Q: The starting design is an antibody Fv against an LtfC/p132/Gp6 beta-sandwich domain-containing protein from Nocardiaceae.

Target: MKSYGLGWSPHRNHINLYTGADWILERTNPDGIFPPGTSIEIKWENGQTWPGSIDGDTVSWRVESATVALVPDQTEFTIWVRYPNAETSTTDDYPWIIGAARYQK

Starting design: VH: QVQLVQSGAEVKKPGSSVKVSCKASGYTSPLYYDSWVRQAPGQGLEYLGYIFPVIGYTNYNEKFKGRVTITADKSTSTAYMELSSLRSEDTAVYYCARSYIYFADEESGNVWGQGTMVTVSS VL: DVVMTQSPLSLPVTLGQPASISCRSSQSLLRSIGSNSLNWFQQRPGQSPRRLIYKASNRVSGVPDRFSGSGSGTDFTLKISRVEAEDVGVYYCMQSFQDPLTFGQGTKLEIK

How does it sit?

A: The heavy chain covers the target's Asn29 to Pro36 loop and nearby aromatics, while the light chain meets acidic Glu26, Asp55 and Asp57. Binder residues are marked heavy or light and numbered sequentially along each chain; unmarked residues are the target's. However believable, all structures and binding effects here are computed, not measured.

Q: What does heavy p.Ile55Thr/p.Ser99Asn do?

A: The isoleucine rests on Pro35 and Tyr83; the serine hydrogen-bonds to Asp31. Computed binding goes down against the start, our reference until something beats it. No reliable pose emerges, but threonine may cover that hydrophobic patch poorly.

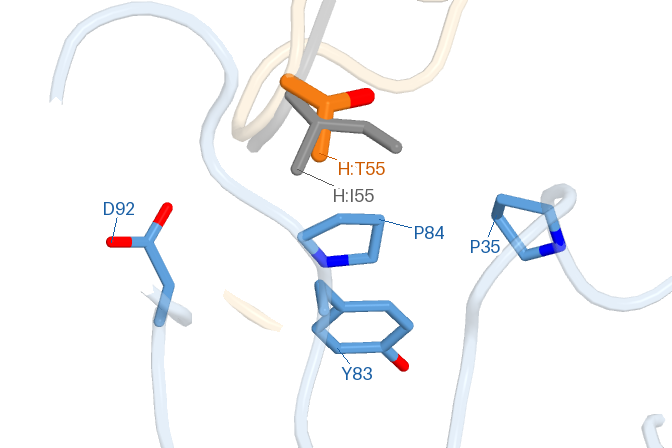
Heavy p.Ile55Thr overlaid on the reference pose near Pro35 and Tyr83, with the old side chain gray, the new orange and target residues blue. Throughout, dashed lines are the polar contacts of just the one model drawn; the text follows the consensus of the predictions, so the two can differ.

Q: And heavy p.Tyr57Gln/p.Ser99Tyr?

A: Heavy Tyr57 lies against Pro35 and Pro36, heavy Ser99 against Asp31. This is a predicted loss. The pose is uncertain, though removing a ring from the prolines could contribute.

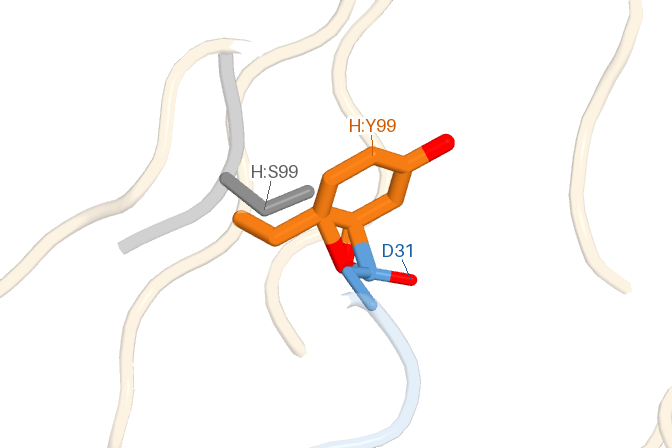
Heavy p.Ser99Tyr beside Asp31.

Q: What about heavy p.Ser99Tyr/p.Tyr102Ile?

A: Heavy Tyr102 touches Trp8 and His11, and the pair is predicted to be harmless. The new tyrosine spans Asn29 to Asp31; isoleucine keeps His11 and bonds through its backbone to Trp96. Bulk can apparently fit at heavy 99.

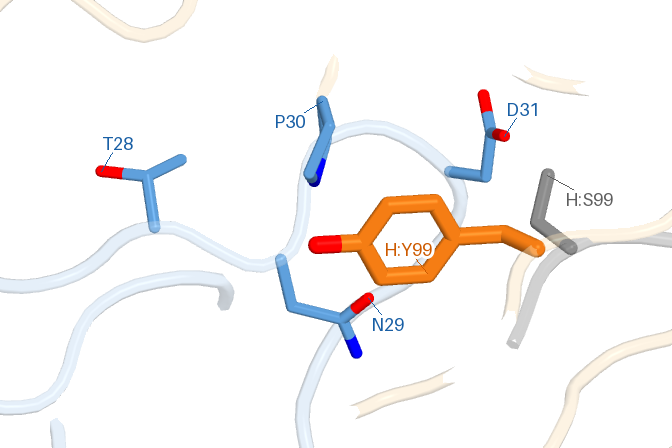
Heavy p.Ser99Tyr with Asn29, Pro30 and Asp31.

Q: Heavy p.Arg98Lys/p.Ser99Lys?

A: The arginine only grazes Asp31, the serine's partner. The mutant is computed to be unfavorable, with no dependable structure to explain why lysines fail beside an acid.

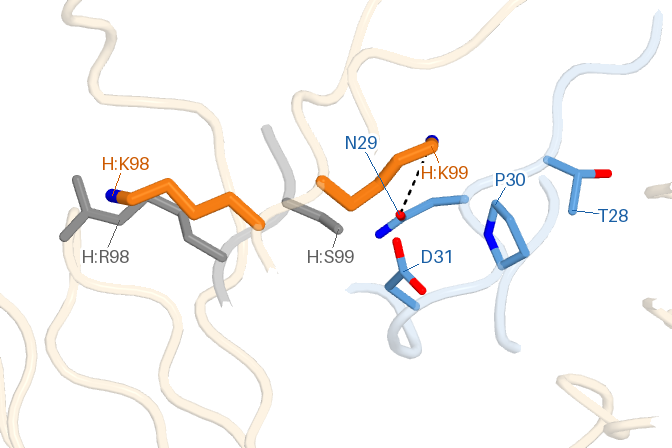
Heavy p.Arg98Lys/p.Ser99Lys near Pro30 and Asp31.

Q: How does heavy p.Leu31Gly/p.Ser108Val fare?

A: The leucine contacts Tyr83 and Tyr94, and the serine brushes Pro30. Computed binding hardly moves. Glycine gives up that packing while valine settles on Pro30, perhaps compensating.

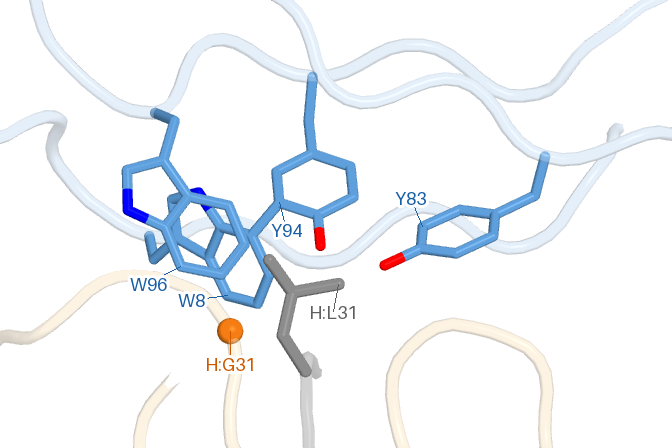
Heavy p.Leu31Gly with Trp8, Tyr83 and Tyr94.

Q: And heavy p.Tyr33Ser/p.Asn110Leu?

A: The tyrosine hydrogen-bonds to Asn29 and the Ile33 backbone; the asparagine scarcely reaches Asp31. A predicted gain makes this the reference. Serine only skims Asn29, leucine packs against Asp31, and heavy Leu31 adds Val81 and Trp96. Shedding the ring may let its loop settle closer, but neither substitution is tested alone.

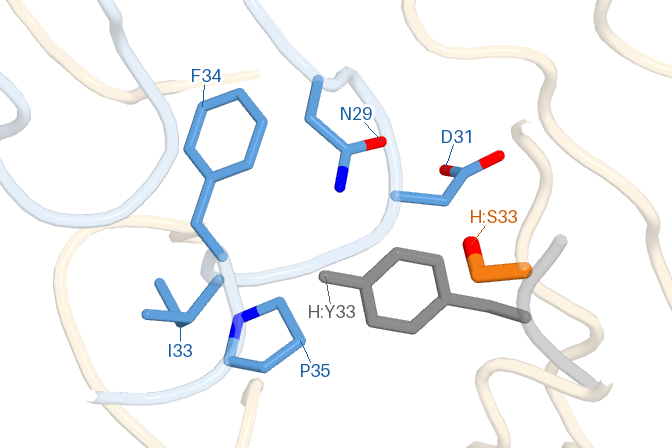
Heavy p.Tyr33Ser near Asn29, Asp31 and Ile33.

Q: What about heavy p.Ile55Leu/p.Asp105Ser?

A: The isoleucine sits on Pro35 and Tyr83, and the aspartate forms a salt bridge with Arg27. Computed binding drops. Without a trustworthy pose, altered shape and lost charge are both suspects.

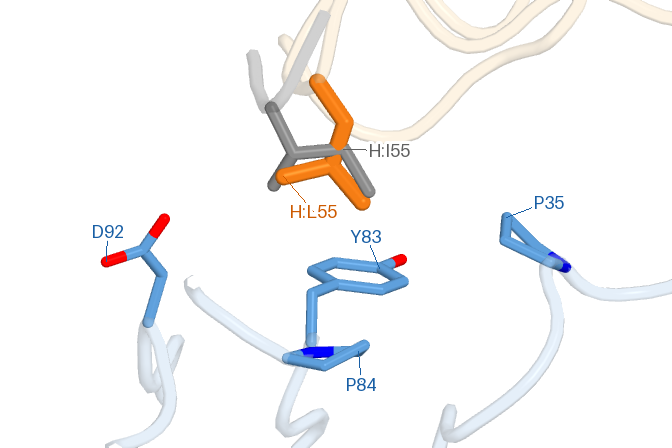
Heavy p.Ile55Leu beside Pro35 and Tyr83.

Q: Heavy p.Tyr57Glu/light p.Arg31Leu?

A: The tyrosine covers Pro35 and Pro36; the arginine bridges Asp55 and Asp57. The predicted loss is large. No pose is secure, but leucine cannot form salt bridges, and glutamate probably suits prolines poorly.

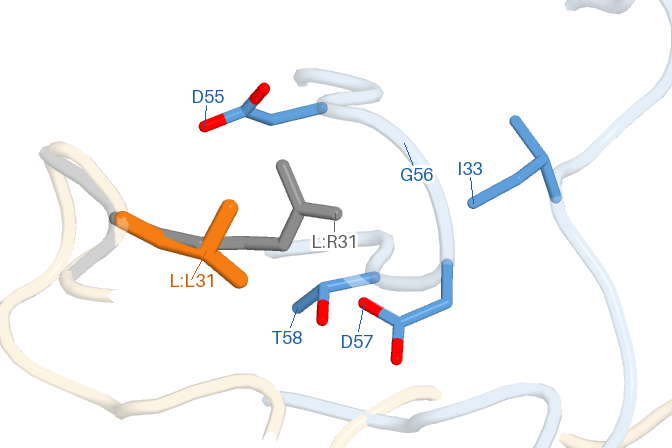
Light p.Arg31Leu overlaid on the reference pose near Asp55 and Asp57.

Q: And heavy p.Pro30Ala/light p.Asp99Ser?

A: The proline meets Trp8 and Tyr94, the aspartate target Ile33. This pair is predicted to be harmful. Its placement is unresolved, though proline's rigidity and packing may be missed.

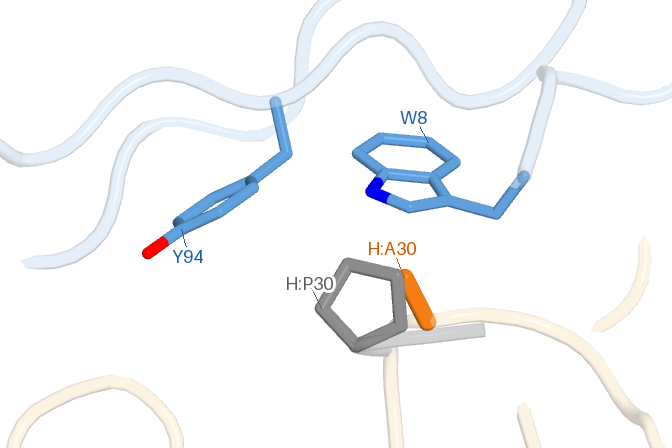
Heavy p.Pro30Ala overlaid on the reference pose near Trp8 and Tyr94.

Q: What does heavy p.Ile55Leu/light p.Ile33Leu do?

A: The heavy isoleucine touches Pro35 and Tyr83, the light one Ser60. Computed binding falls steeply, leaving no convincing pose. Since leucine is similarly hydrophobic, branching probably matters at one or both sites.

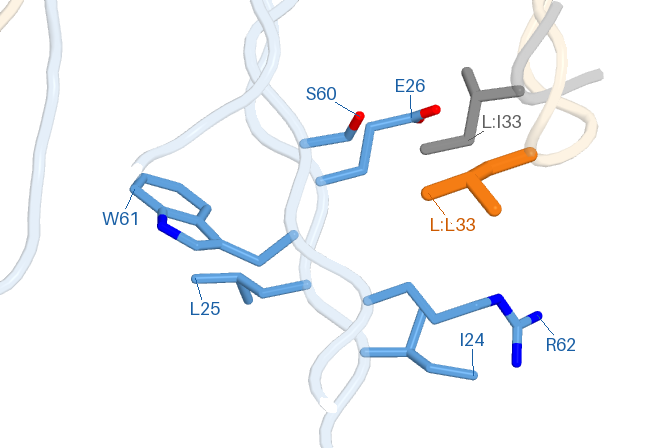
Light p.Ile33Leu near Glu26 and Ser60.

Q: Heavy p.Phe52Tyr/light p.Ser96Thr?

A: The phenylalanine leans on Pro35, and the serine hydrogen-bonds to Asp57. Computed binding goes up, and both substitutions join the reference. Tyrosine adds hydrogen bonds to Asn29 and the Ile33 backbone; threonine adds packing on Asp57. Extending contacts while keeping the old ones plausibly explains it.

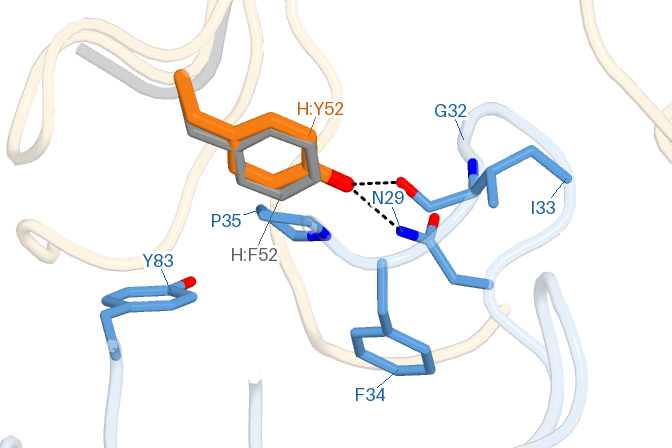
Heavy p.Phe52Tyr with Asn29, Ile33 and Pro35.

Q: And heavy p.Ala104Val/light p.Lys55Thr?

A: The alanine grazes Thr28 and Pro30; the lysine pairs with Glu26 and touches Thr28. The prediction is essentially unchanged. Valine reaches Ile97, possibly offsetting the lost salt bridge, and threonine retains Thr28.

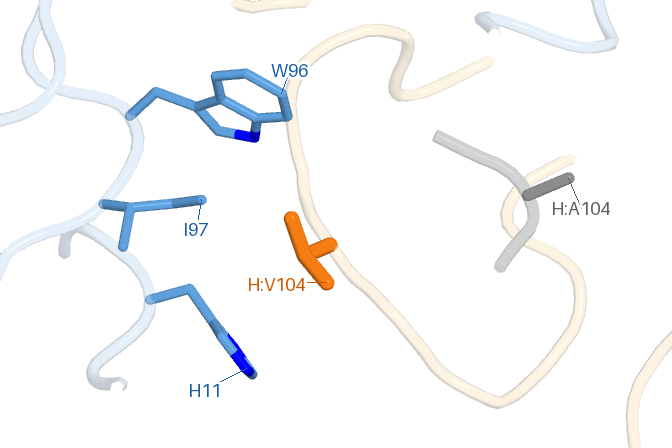
Heavy p.Ala104Val near Trp96 and Ile97, with the reference overlaid on the mutant's pose.

Q: How about heavy p.Tyr32Asp/light p.Asp99Asn?

A: The tyrosine has no stable target contact, and the aspartate touches target Ile33. A large predicted gain makes this the reference. Contacts at both sites stay the same and do not explain it. Nearby, the backbones of heavy Thr28 and heavy Pro30 gain bonds to His11 and Tyr83 respectively, while heavy Tyr52 loses its bond to Ile33. The first heavy loop may be reseating.

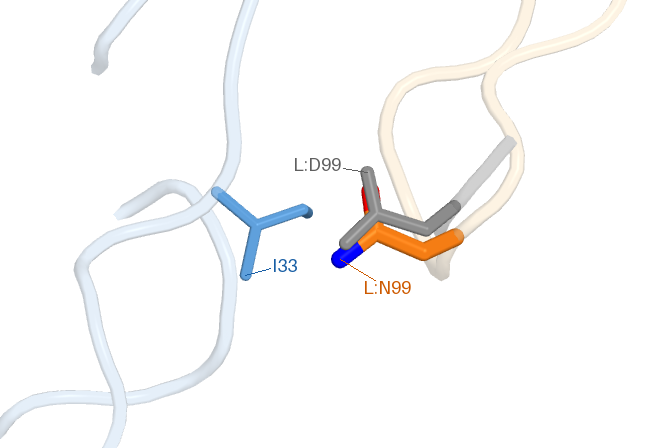
Light p.Asp99Asn beside target Ile33.

Q: Heavy p.Ser99Asp/light p.Arg31Ser?

A: Heavy Ser99 now bonds to Asn29 and touches Pro30; the arginine still bridges Asp55 and Asp57. This is computed to be strongly unfavorable. The new aspartate sits close to Asp31, and the new serine offers just a hydrogen bond to Asp55. Repulsion and lost salt bridges may both contribute.

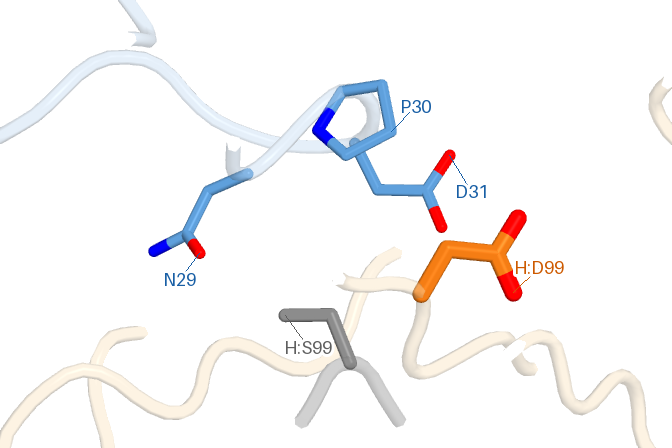
Heavy p.Ser99Asp with Asn29, Pro30 and Asp31.

Q: And heavy p.Thr28His/light p.Ser32Arg?

A: The threonine's backbone bonds to His11, and the serine bonds to Asp55. Computed binding stays about level. Histidine keeps the backbone bond, which needs no particular side chain. Arginine adds a salt bridge to Asp55, perhaps redundant beside light Arg31.

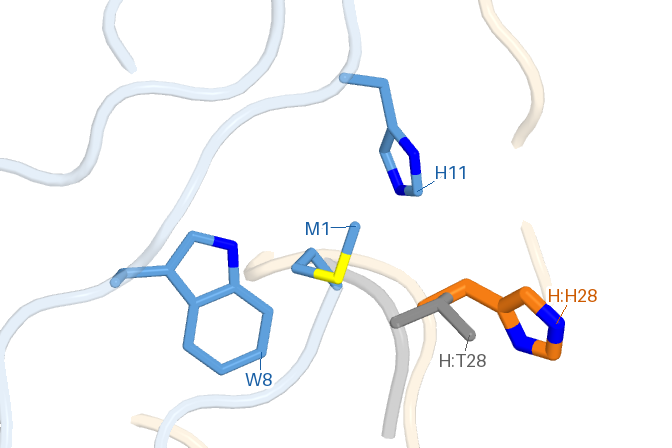
Heavy p.Thr28His near Trp8 and His11.

Q: What about heavy p.Leu31Ile/p.Phe103Ile?

A: The leucine contacts Phe34, Ile40, Val81 and Trp96; the phenylalanine fills a pocket including Ile15, Trp23, Leu25 and Ile79. The result is a predicted loss. Heavy Ile31 misses Ile40, and heavy Ile103 misses Asn13, Ile15 and Trp23, suggesting both reach too little of this hydrophobic surface.

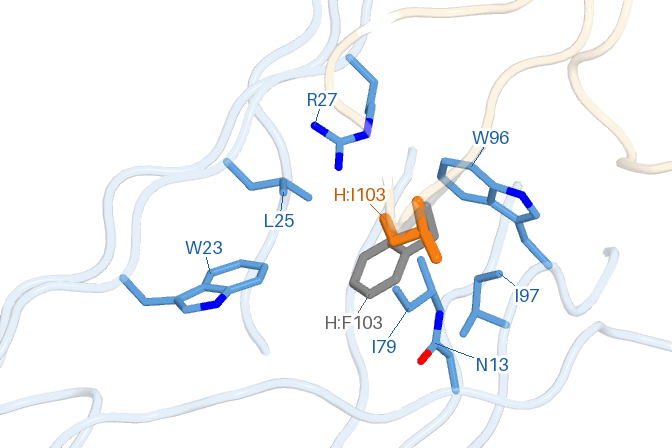
Heavy p.Phe103Ile among Trp23, Leu25, Ile79 and Trp96.

Q: Heavy p.Tyr50Phe/light p.Lys55Tyr?

A: Heavy Tyr50 lies on Gly32 and Ile33, bonding to the latter's backbone; the lysine pairs with Glu26. Computed binding goes down sharply. Phenylalanine hardly makes contact, while the new tyrosine trades the salt bridge for packing and a bond to Thr58. An earlier mutant tolerates losing that bridge, so the missing hydroxyl or the added bulk seems likelier to blame.

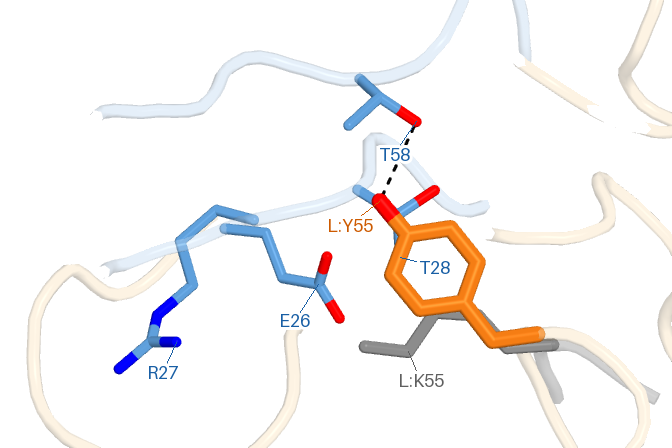
Light p.Lys55Tyr with Glu26, Thr28 and Thr58.

Q: Which design comes out best overall?

A: The one carrying heavy p.Tyr32Asp/p.Tyr33Ser/p.Phe52Tyr/p.Asn110Leu and light p.Ser96Thr/p.Asp99Asn. It shows a large predicted gain over the start and a confidently modelled interface.

Sequence: VH: QVQLVQSGAEVKKPGSSVKVSCKASGYTSPLDSDSWVRQAPGQGLEYLGYIYPVIGYTNYNEKFKGRVTITADKSTSTAYMELSSLRSEDTAVYYCARSYIYFADEESGLVWGQGTMVTVSS VL: DVVMTQSPLSLPVTLGQPASISCRSSQSLLRSIGSNSLNWFQQRPGQSPRRLIYKASNRVSGVPDRFSGSGSGTDFTLKISRVEAEDVGVYYCMQTFQNPLTFGQGTKLEIK

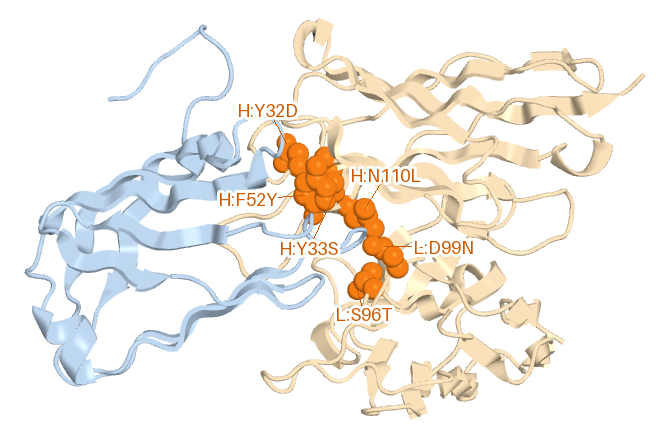
The final complex, with the target pale blue, the binder pale orange and side chains differing from the start as orange spheres.

Q: So what does this target want from a binder?

A: The predictions favor well-fitted hydrophobic side chains: heavy Phe103 in the Trp23 pocket, heavy Pro30 and heavy Leu31 by Val81 and Trp96, and heavy Ile55 and heavy Tyr57 on Pro35. They favor tyrosines at heavy 50 and 52 to hydrogen-bond with the target's loop, light Arg31 at Asp55 and Asp57, and light Thr96 at Asp57. Heavy Ser33 with heavy Leu110, and heavy Asp32 with light Asn99, are favored as pairs.

They argue against charge at heavy 99, removing light Arg31 or the heavy Tyr50 hydroxyl, and treating leucine and isoleucine as interchangeable. Because every mutant carries two substitutions, each single-position preference remains an inference.